Engineer: One tryptophan stands out in the patch this binder covers, an aromatic surface with charged residues around it. The target is a phosphopantetheine--protein transferase-like protein from Anaeroplasma, and the binder is a 64-residue minibinder. I want to learn what makes a design better here.

Target sequence: MITLYIYTTDQVKEVELPKNLDEHCNKYTHSVTKSLSRYSYYLLQGKLAKSGYDPKLITFDAKGKGTHPHISFSLSHSKDYIVIAISEASVGVDVEEIVIDEKLNLAAKILTDEEYEIFDRKLDKNGYLTEKWTLKEAFGKFLGIGLTNSVLMTTVEGFSLNVKGAVVSVYPKQPVKMYYNEREIS

Starting binder sequence: MKKNKDLSPEEREANRRFQKWAIAKYIEGAESKEKEEALKKLYKEAEEDKLEAVDFIEKLARLS

In silico complex, binder last:
Amino acid sequence: MITLYIYTTDQVKEVELPKNLDEHCNKYTHSVTKSLSRYSYYLLQGKLAKSGYDPKLITFDAKGKGTHPHISFSLSHSKDYIVIAISEASVGVDVEEIVIDEKLNLAAKILTDEEYEIFDRKLDKNGYLTEKWTLKEAFGKFLGIGLTNSVLMTTVEGFSLNVKGAVVSVYPKQPVKMYYNEREIS
Amino acid sequence: MKKNKDLSPEEREANRRFQKWAIAKYIEGAESKEKEEALKKLYKEAEEDKLEAVDFIEKLARLS
Repeated sequence: MITLYIYTTDQVKEVELPKNLDEHCNKYTHSVTKSLSRYSYYLLQGKLAKSGYDPKLITFDAKGKGTHPHISFSLSHSKDYIVIAISEASVGVDVEEIVIDEKLNLAAKILTDEEYEIFDRKLDKNGYLTEKWTLKEAFGKFLGIGLTNSVLMTTVEGFSLNVKGAVVSVYPKQPVKMYYNEREIS
Repeated sequence: MKKNKDLSPEEREANRRFQKWAIAKYIEGAESKEKEEALKKLYKEAEEDKLEAVDFIEKLARLS
């Protein structure tokens, strides 16, 4: 089972973090991203602590991926959303506003042949492109290898949810317990 | 995949917008000054309509 927390960015504020999280988040040079990342880890560390997992055990690899030895998590943020996925097994999450234009010639490079046939027939092409992009980003996070050609050319079997103006995608495809601003929506 | 010169104006603009959007997301997430500057250089190539689709995917994956 995956637990998915969705927050709107209008609640982001200055927070204090444990040293390990503070040092990681302070590497961001872009101030808005730093604030979103700091608040995302503030929320995460609270959820982990409540479940009996010590947030001080979170470490970061050379690509900035955070891991805990006893629980899996994935974080993503966009202009309007913060998303946090927590699972006992590996998990990836991604969120993006629906901004990818359907006239994108690159669609053939980011969709498999099967996905492209569906895309060509879709009424909401922009939503479909955003859904597939976020699924592949989530899958790349799950694998720990990021967005590669092999990831892009995989038909990713994950879970996607439309929120206002955005798509949230989670990998792998499992039952998801979902919260929106702390209120269960699953 | 078509070269930029063989795309319609609408296709070129859509590709340019997507490239800029995707690279900007990675710029925002850059954890070092060196990675940020490399991504900004790539963004400028996309902005100037000088970034071919094949180069974009490979370069972005290397920097991500």

Which contacts does the starting design make?

Analyst: Nothing here has been tested at the bench: the structures and the effects on binding are all model predictions. The tryptophan is the target's W133, and the binder's F18 and W21, both on helix 1, pack against it. Around them, binder E10 pairs with target K103, R17 with D101, and K25 with E96. Binder N15 hydrogen-bonds to the backbone of target N105 and L106, while F56 and I57 on helix 3 cover L106, K109 and L152.

Engineer: Start with F56->Y on helix 3, which adds a hydroxyl to an aromatic ring. How does it do?

Analyst: It comes out far behind in the prediction, so the parent stays. F56 packs on the target's L106, and with Y56 the model no longer settles on a trustworthy placement. A likely reason is that the added polar group suits a greasy leucine less well.

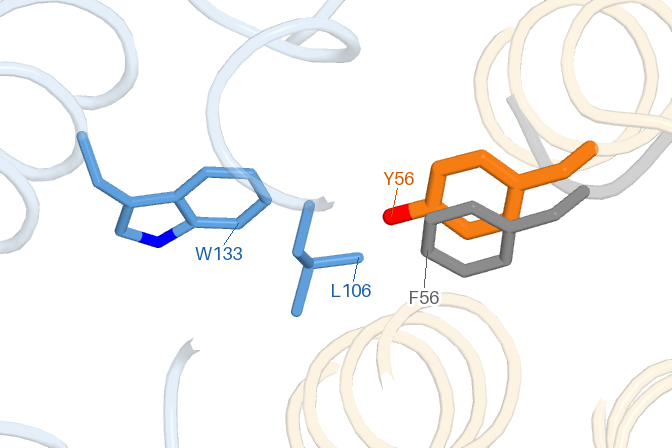
Close-up of F56->Y, with the old side chain in gray, the new one in orange and the target's L106 and W133 in blue. In every panel, a dashed line is a polar contact in that particular model; the text goes by what most predictions agree on, which may be fewer bonds.

Engineer: Next is E10->N on helix 1, a charged side chain exchanged for a neutral amide.

Analyst: Computed binding goes down sharply, and the parent is unchanged. E10 packs on target K103 and forms a salt bridge with it. N10 cannot supply the negative charge, which probably matters beside a lysine, and the variant has no reliable predicted pose.

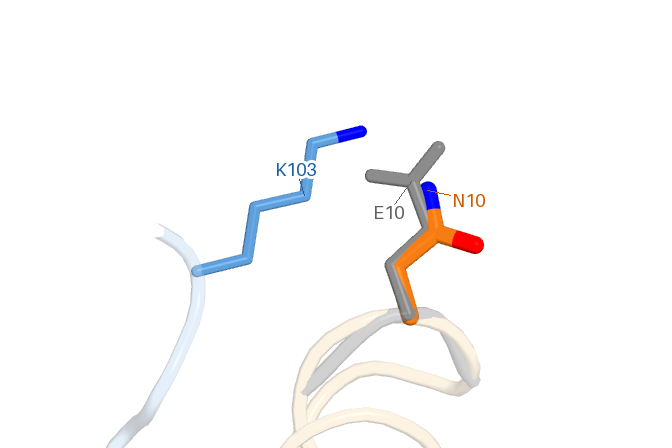
Close-up of E10->N, the variant laid onto the earlier design's pose, with the target's K103.

Engineer: What about E28->I, further along helix 1?

Analyst: This variant falls far behind in the prediction, and the parent is kept. E28 packs on target H30, and its backbone hydrogen-bonds to T33. With I28 the modelled complex loses its confident placement. Isoleucine brings bulk but no charge, so the acid itself may be what this spot needs.

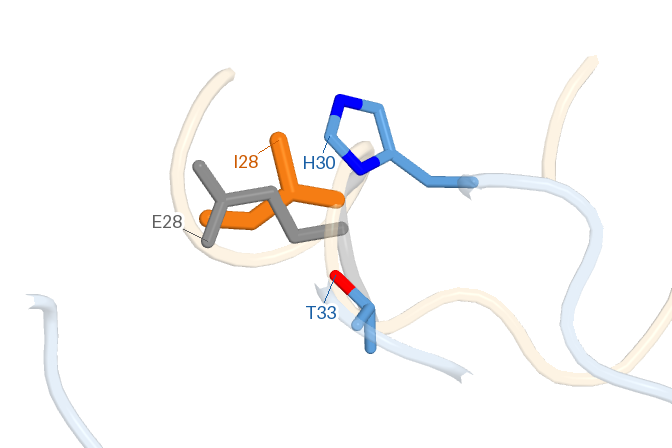
Close-up of E28->I, with the target's H30 and T33.

Engineer: Now K25->R, also on helix 1. The positive charge stays, but the head group changes.

Analyst: Here the variant comes out ahead in the prediction and becomes the new parent. K25 makes a salt bridge with target E96. R25 keeps that bridge, packs on E96 as well, and adds a side-chain hydrogen bond to the backbone of H77. Arginine's larger head group, with more hydrogen-bonding capacity, plausibly accounts for the gain.

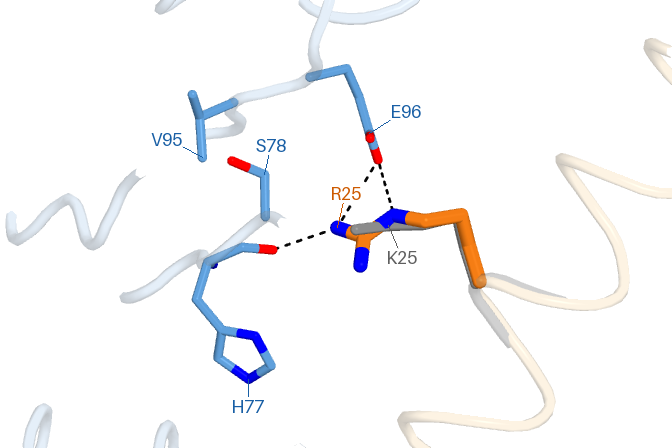
Close-up of K25->R, with the target's H77, S78, V95 and E96.

Engineer: With R25 in the parent, the next variant carries two substitutions, M1->E in the N-terminal loop and E28->T on helix 1.

Analyst: Together they send computed binding down by a large margin, so the R25 parent stands. M1 packs on target K109, and E28's backbone hydrogen-bonds to T33. Neither E1 nor T28 has a dependable modelled position. The pair can't be separated here, though T28, like I28, lacks the acid's charge.

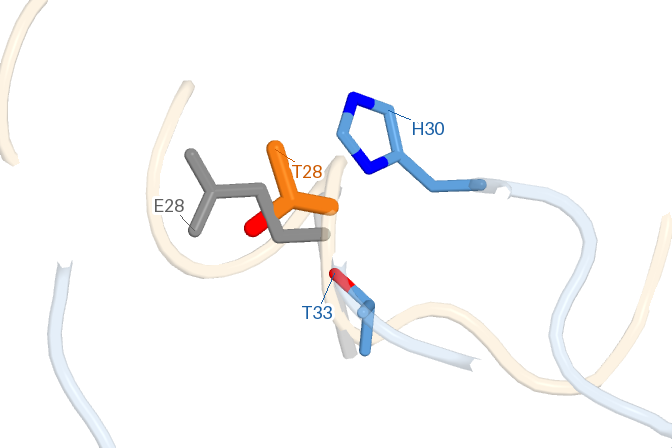
Close-up of E28->T, with the target's H30 and T33.

Engineer: Another pair: R25->Y on helix 1, with A30->I in the loop that follows.

Analyst: The prediction puts this variant far behind, and the parent doesn't change. R25 holds E96 through charge and H77 through its backbone, while A30 only grazes target Y28 and T29. The model finds no convincing pose with Y25 and I30. Tyrosine can't replace the salt bridge, which may contribute, but the share due to I30 is unknown.

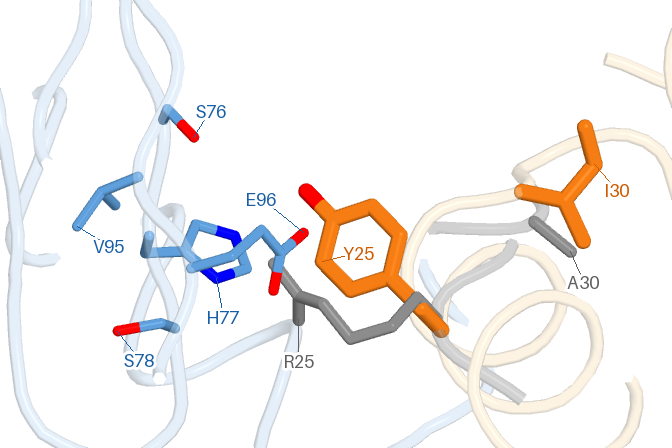
Close-up of R25->Y and A30->I, the variant laid onto the earlier design's pose, with the target's S76, H77, S78, V95 and E96.

Engineer: Then E31->Q, in the same loop. The shape is similar, but the charge is gone.

Analyst: Computed binding goes up, and Q31 joins R25 in the parent. E31 packs on target Y28 and hydrogen-bonds to it. Q31 still packs on Y28, but now also on K27, and its side chain hydrogen-bonds to the backbone of H24. A neutral polar group seems to suit this spot better than a charged one. Nearby, E28 regains its packing on H30, and A30 gains a backbone-to-backbone hydrogen bond with T29.

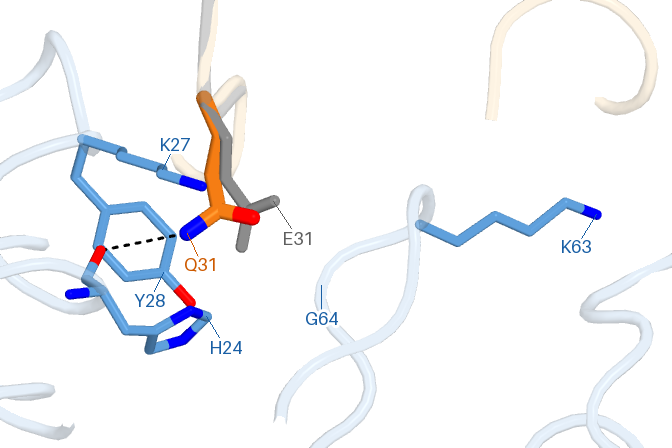
Close-up of E31->Q, with the target's H24, K27, Y28, K63 and G64.

Engineer: Back to helix 1 with E28->Y, an aromatic side chain near the target's histidine.

Analyst: It lands far behind the parent in the prediction and is dropped. Y28 still packs on H30, and its backbone still hydrogen-bonds to T33, so the local contacts don't explain the size of the drop. The binder does shift: M1 leaves K109, F18 leaves L104, and N15 trades its hydrogen bond to the N105 backbone for one to K109. The missing negative charge is again a possible cause.

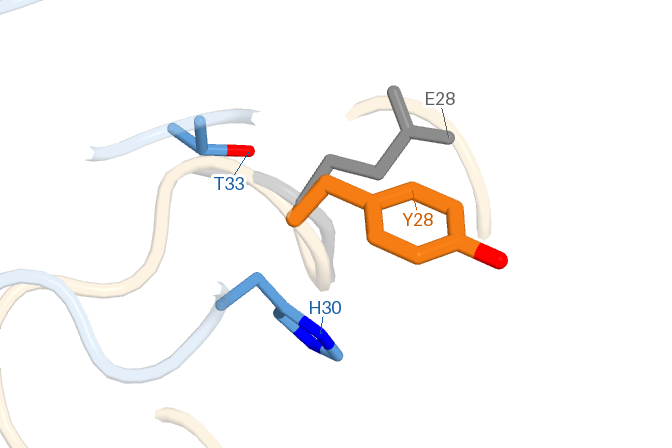
Close-up of E28->Y, with the target's H30 and T33.

Engineer: Two neighbours on helix 1 change next, R17->M and F18->M.

Analyst: Modelled binding drops steeply with this pair, and the parent holds. R17 forms a salt bridge with target D101, and F18 packs on I100, L104, L106 and W133. With two methionines, no pose is predicted with confidence. The variant gives up both a charge and an aromatic ring, and nothing shows which loss weighs more.

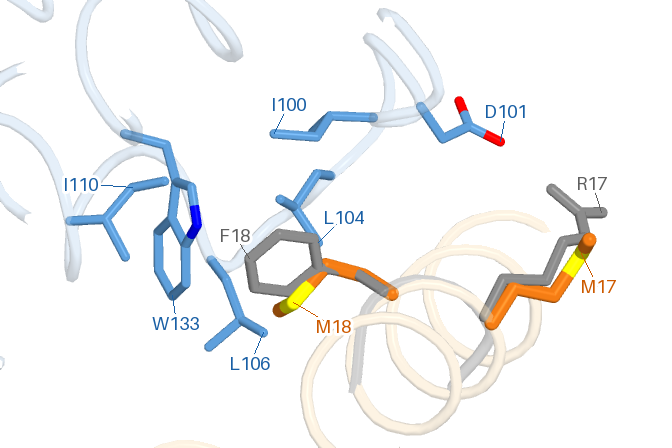
Close-up of F18->M and R17->M, the variant laid onto the earlier design's pose, with the target's I100, D101, L104, L106, I110 and W133.

Engineer: On helix 3, what does A61->S do?

Analyst: The prediction is about level with the parent, which stays as it was. A61 lightly touches target L147 and T148. S61 gains a side-chain hydrogen bond to the backbone of L147, yet this brings no clear benefit, and the contacts don't say why.

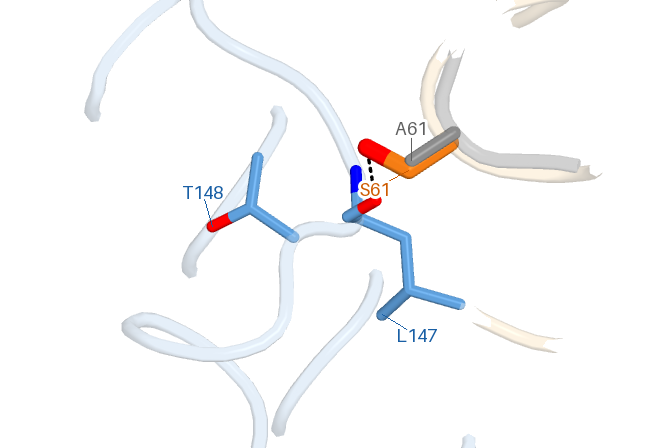
Close-up of A61->S, with the target's L147 and T148.

Engineer: Now a greasy pair on helix 1: R25->L with E28->L.

Analyst: This one comes out far behind in the prediction, and the parent remains. The binder is modelled in a different pose, where L25 packs on target I110 and L152, and L28 packs on T148 with a backbone hydrogen bond to N149. The contacts with H77, E96, H30 and T33 are gone. Two charged side chains are lost at once, which probably favors the move, but their effects can't be split.

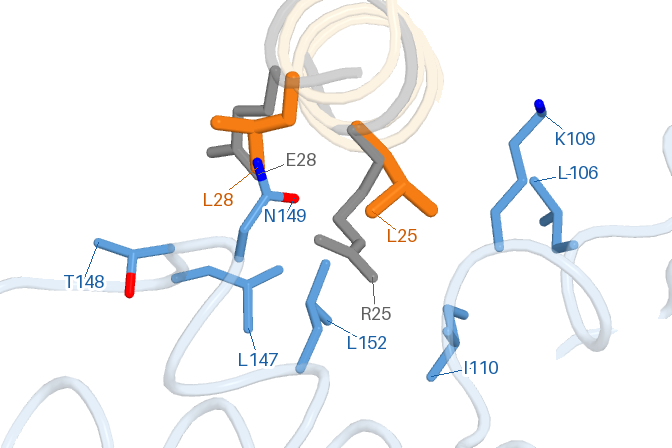
Close-up of R25->L and E28->L, the old binder laid onto the new pose, with the target's L106, K109, I110, L147, T148, N149 and L152.

Engineer: And E36->S, on helix 2?

Analyst: Computed binding hardly moves, so the parent is kept. E36 hydrogen-bonds to target T29, while S36 only skims it. The backbone of A30 picks up a hydrogen bond to T29, which may make up for the loss.

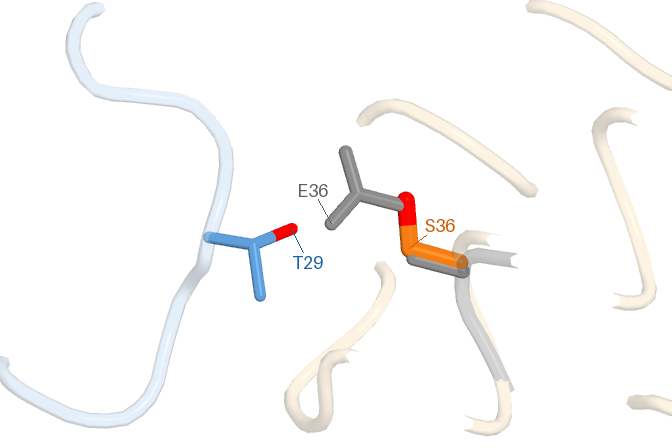
Close-up of E36->S, with the target's T29.

Engineer: E28->G takes the side chain away altogether. What does that show?

Analyst: The variant ends up far behind in the prediction, and the parent keeps E28. G28 retains the backbone hydrogen bond to target T33 but loses the packing on H30. The pose shifts too, with M1 leaving K109 and F18 leaving L104. That backbone bond is evidently not enough by itself, which fits a need for the acidic side chain.

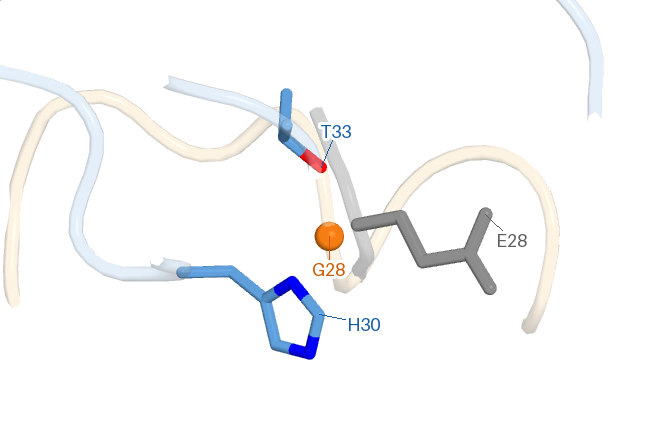
Close-up of E28->G, with the target's H30 and T33.

Engineer: A61->S returns, this time with S64->I at the C-terminal end.

Analyst: The pair comes out ahead in the prediction, and both substitutions enter the parent. S61 now only brushes target L147, and I64 lightly touches K63 and L147. Elsewhere, I57 gains packing on N149, while A22 loses its contact with W133. Since A61->S alone is about level, the gain points to S64->I or to the combination. Such light contacts explain it only in part.

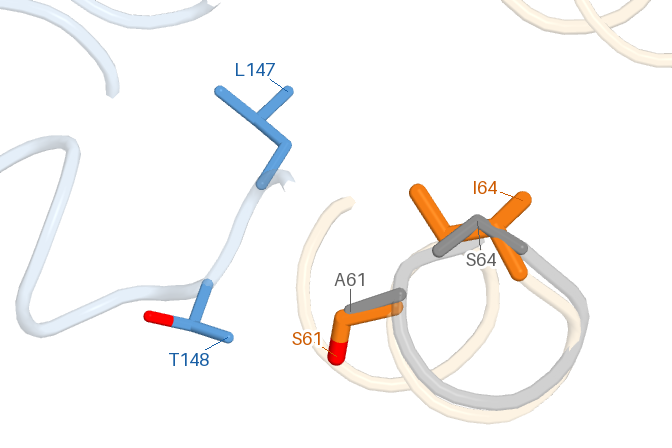
Close-up of A61->S and S64->I, with the target's L147 and T148.

Engineer: Next is L7->M, in the loop before helix 1.

Analyst: Computed binding goes down, and the parent is unchanged. L7 packs on target N105, but M7 scarcely reaches it. N15 also loses its packing and hydrogen bonds with N105, so the drop may owe more to N15 than to residue 7 itself.

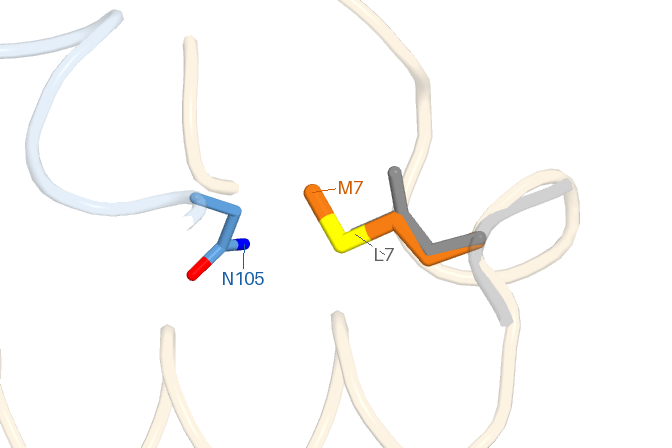
Close-up of L7->M, the old binder laid onto the new pose, with the target's N105.

Engineer: Q19->M on helix 1 replaces a polar side chain with a greasy one.

Analyst: The variant moves ahead in the prediction, so M19 enters the parent. Both Q19 and M19 pack on target L106. Methionine is less polar and probably a better match for leucine. M1 also gains packing on N105.

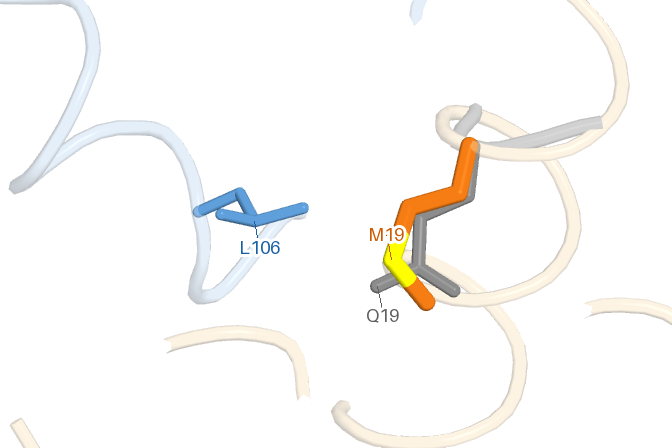
Close-up of Q19->M, with the target's L106.

Engineer: And N15->S, also on helix 1?

Analyst: It comes out behind in the prediction, and the parent stays. N15 packs on target N105 and L106 and hydrogen-bonds to both, including their backbone. The shorter S15 makes only glancing contact with L104, N105 and L106, and M1 loses its packing on N105. Serine is polar too, so reach is the likelier shortfall.

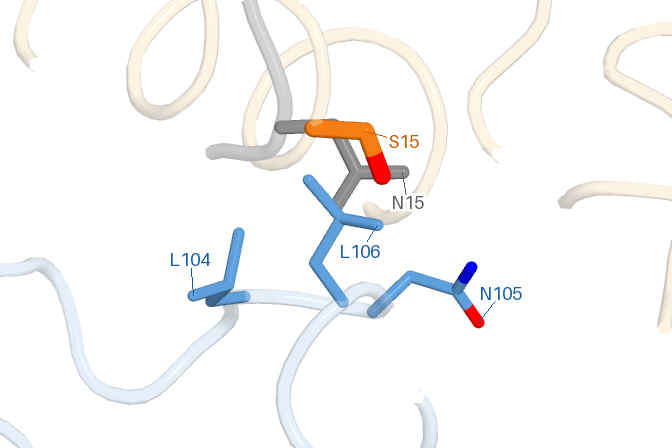
Close-up of N15->S, with the target's L104, N105 and L106.

Engineer: Which design is the overall best, then?

Analyst: It is the parent from Q19->M. It carries K25->R, E31->Q, A61->S, S64->I and Q19->M, and is predicted to bind far better than the starting design.

Final binder sequence: MKKNKDLSPEEREANRRFMKWAIARYIEGAQSKEKEEALKKLYKEAEEDKLEAVDFIEKLSRLI

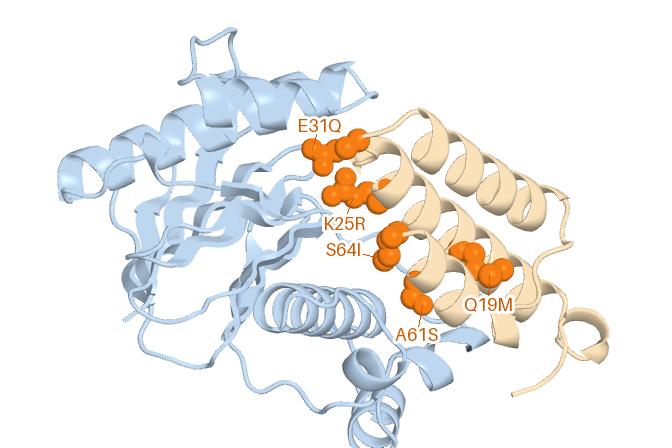
The whole final complex, target in pale blue and binder in pale orange, with the side chains that differ from the start as orange spheres.

Engineer: So what does this target want from a binder?

Analyst: The predictions favor a helix 1 that matches greasy with greasy and charge with opposite charge. Around target W133, I100 and L106, they place aromatic F18 and W21, though W21 is never varied and F18 changes only together with R17. Facing L106, F56 does better than tyrosine, and M19 better than glutamine.

Position 25 wants a positive charge for E96, with arginine ahead of lysine. Position 10 wants an acid near K103. R17 pairs with D101, but its own weight is untested. Position 28 is the strictest: isoleucine, tyrosine and glycine each fail badly in the prediction, as do threonine and leucine in pairs, so keep the glutamate.

At position 15, asparagine's reach to N105 and L106 is worth keeping, as is L7 beside it. Position 31 favors a neutral amide near H24, K27 and Y28. Positions 36 and 61 tolerate change, and a greasy residue at 64 may help, though it is only seen alongside S61.

What to avoid is greasy or aromatic replacements for the charged residues at 25 and 28, and added polarity against L106. A retained contact is no guarantee either: Y28 keeps its local contacts and is still predicted to bind far worse.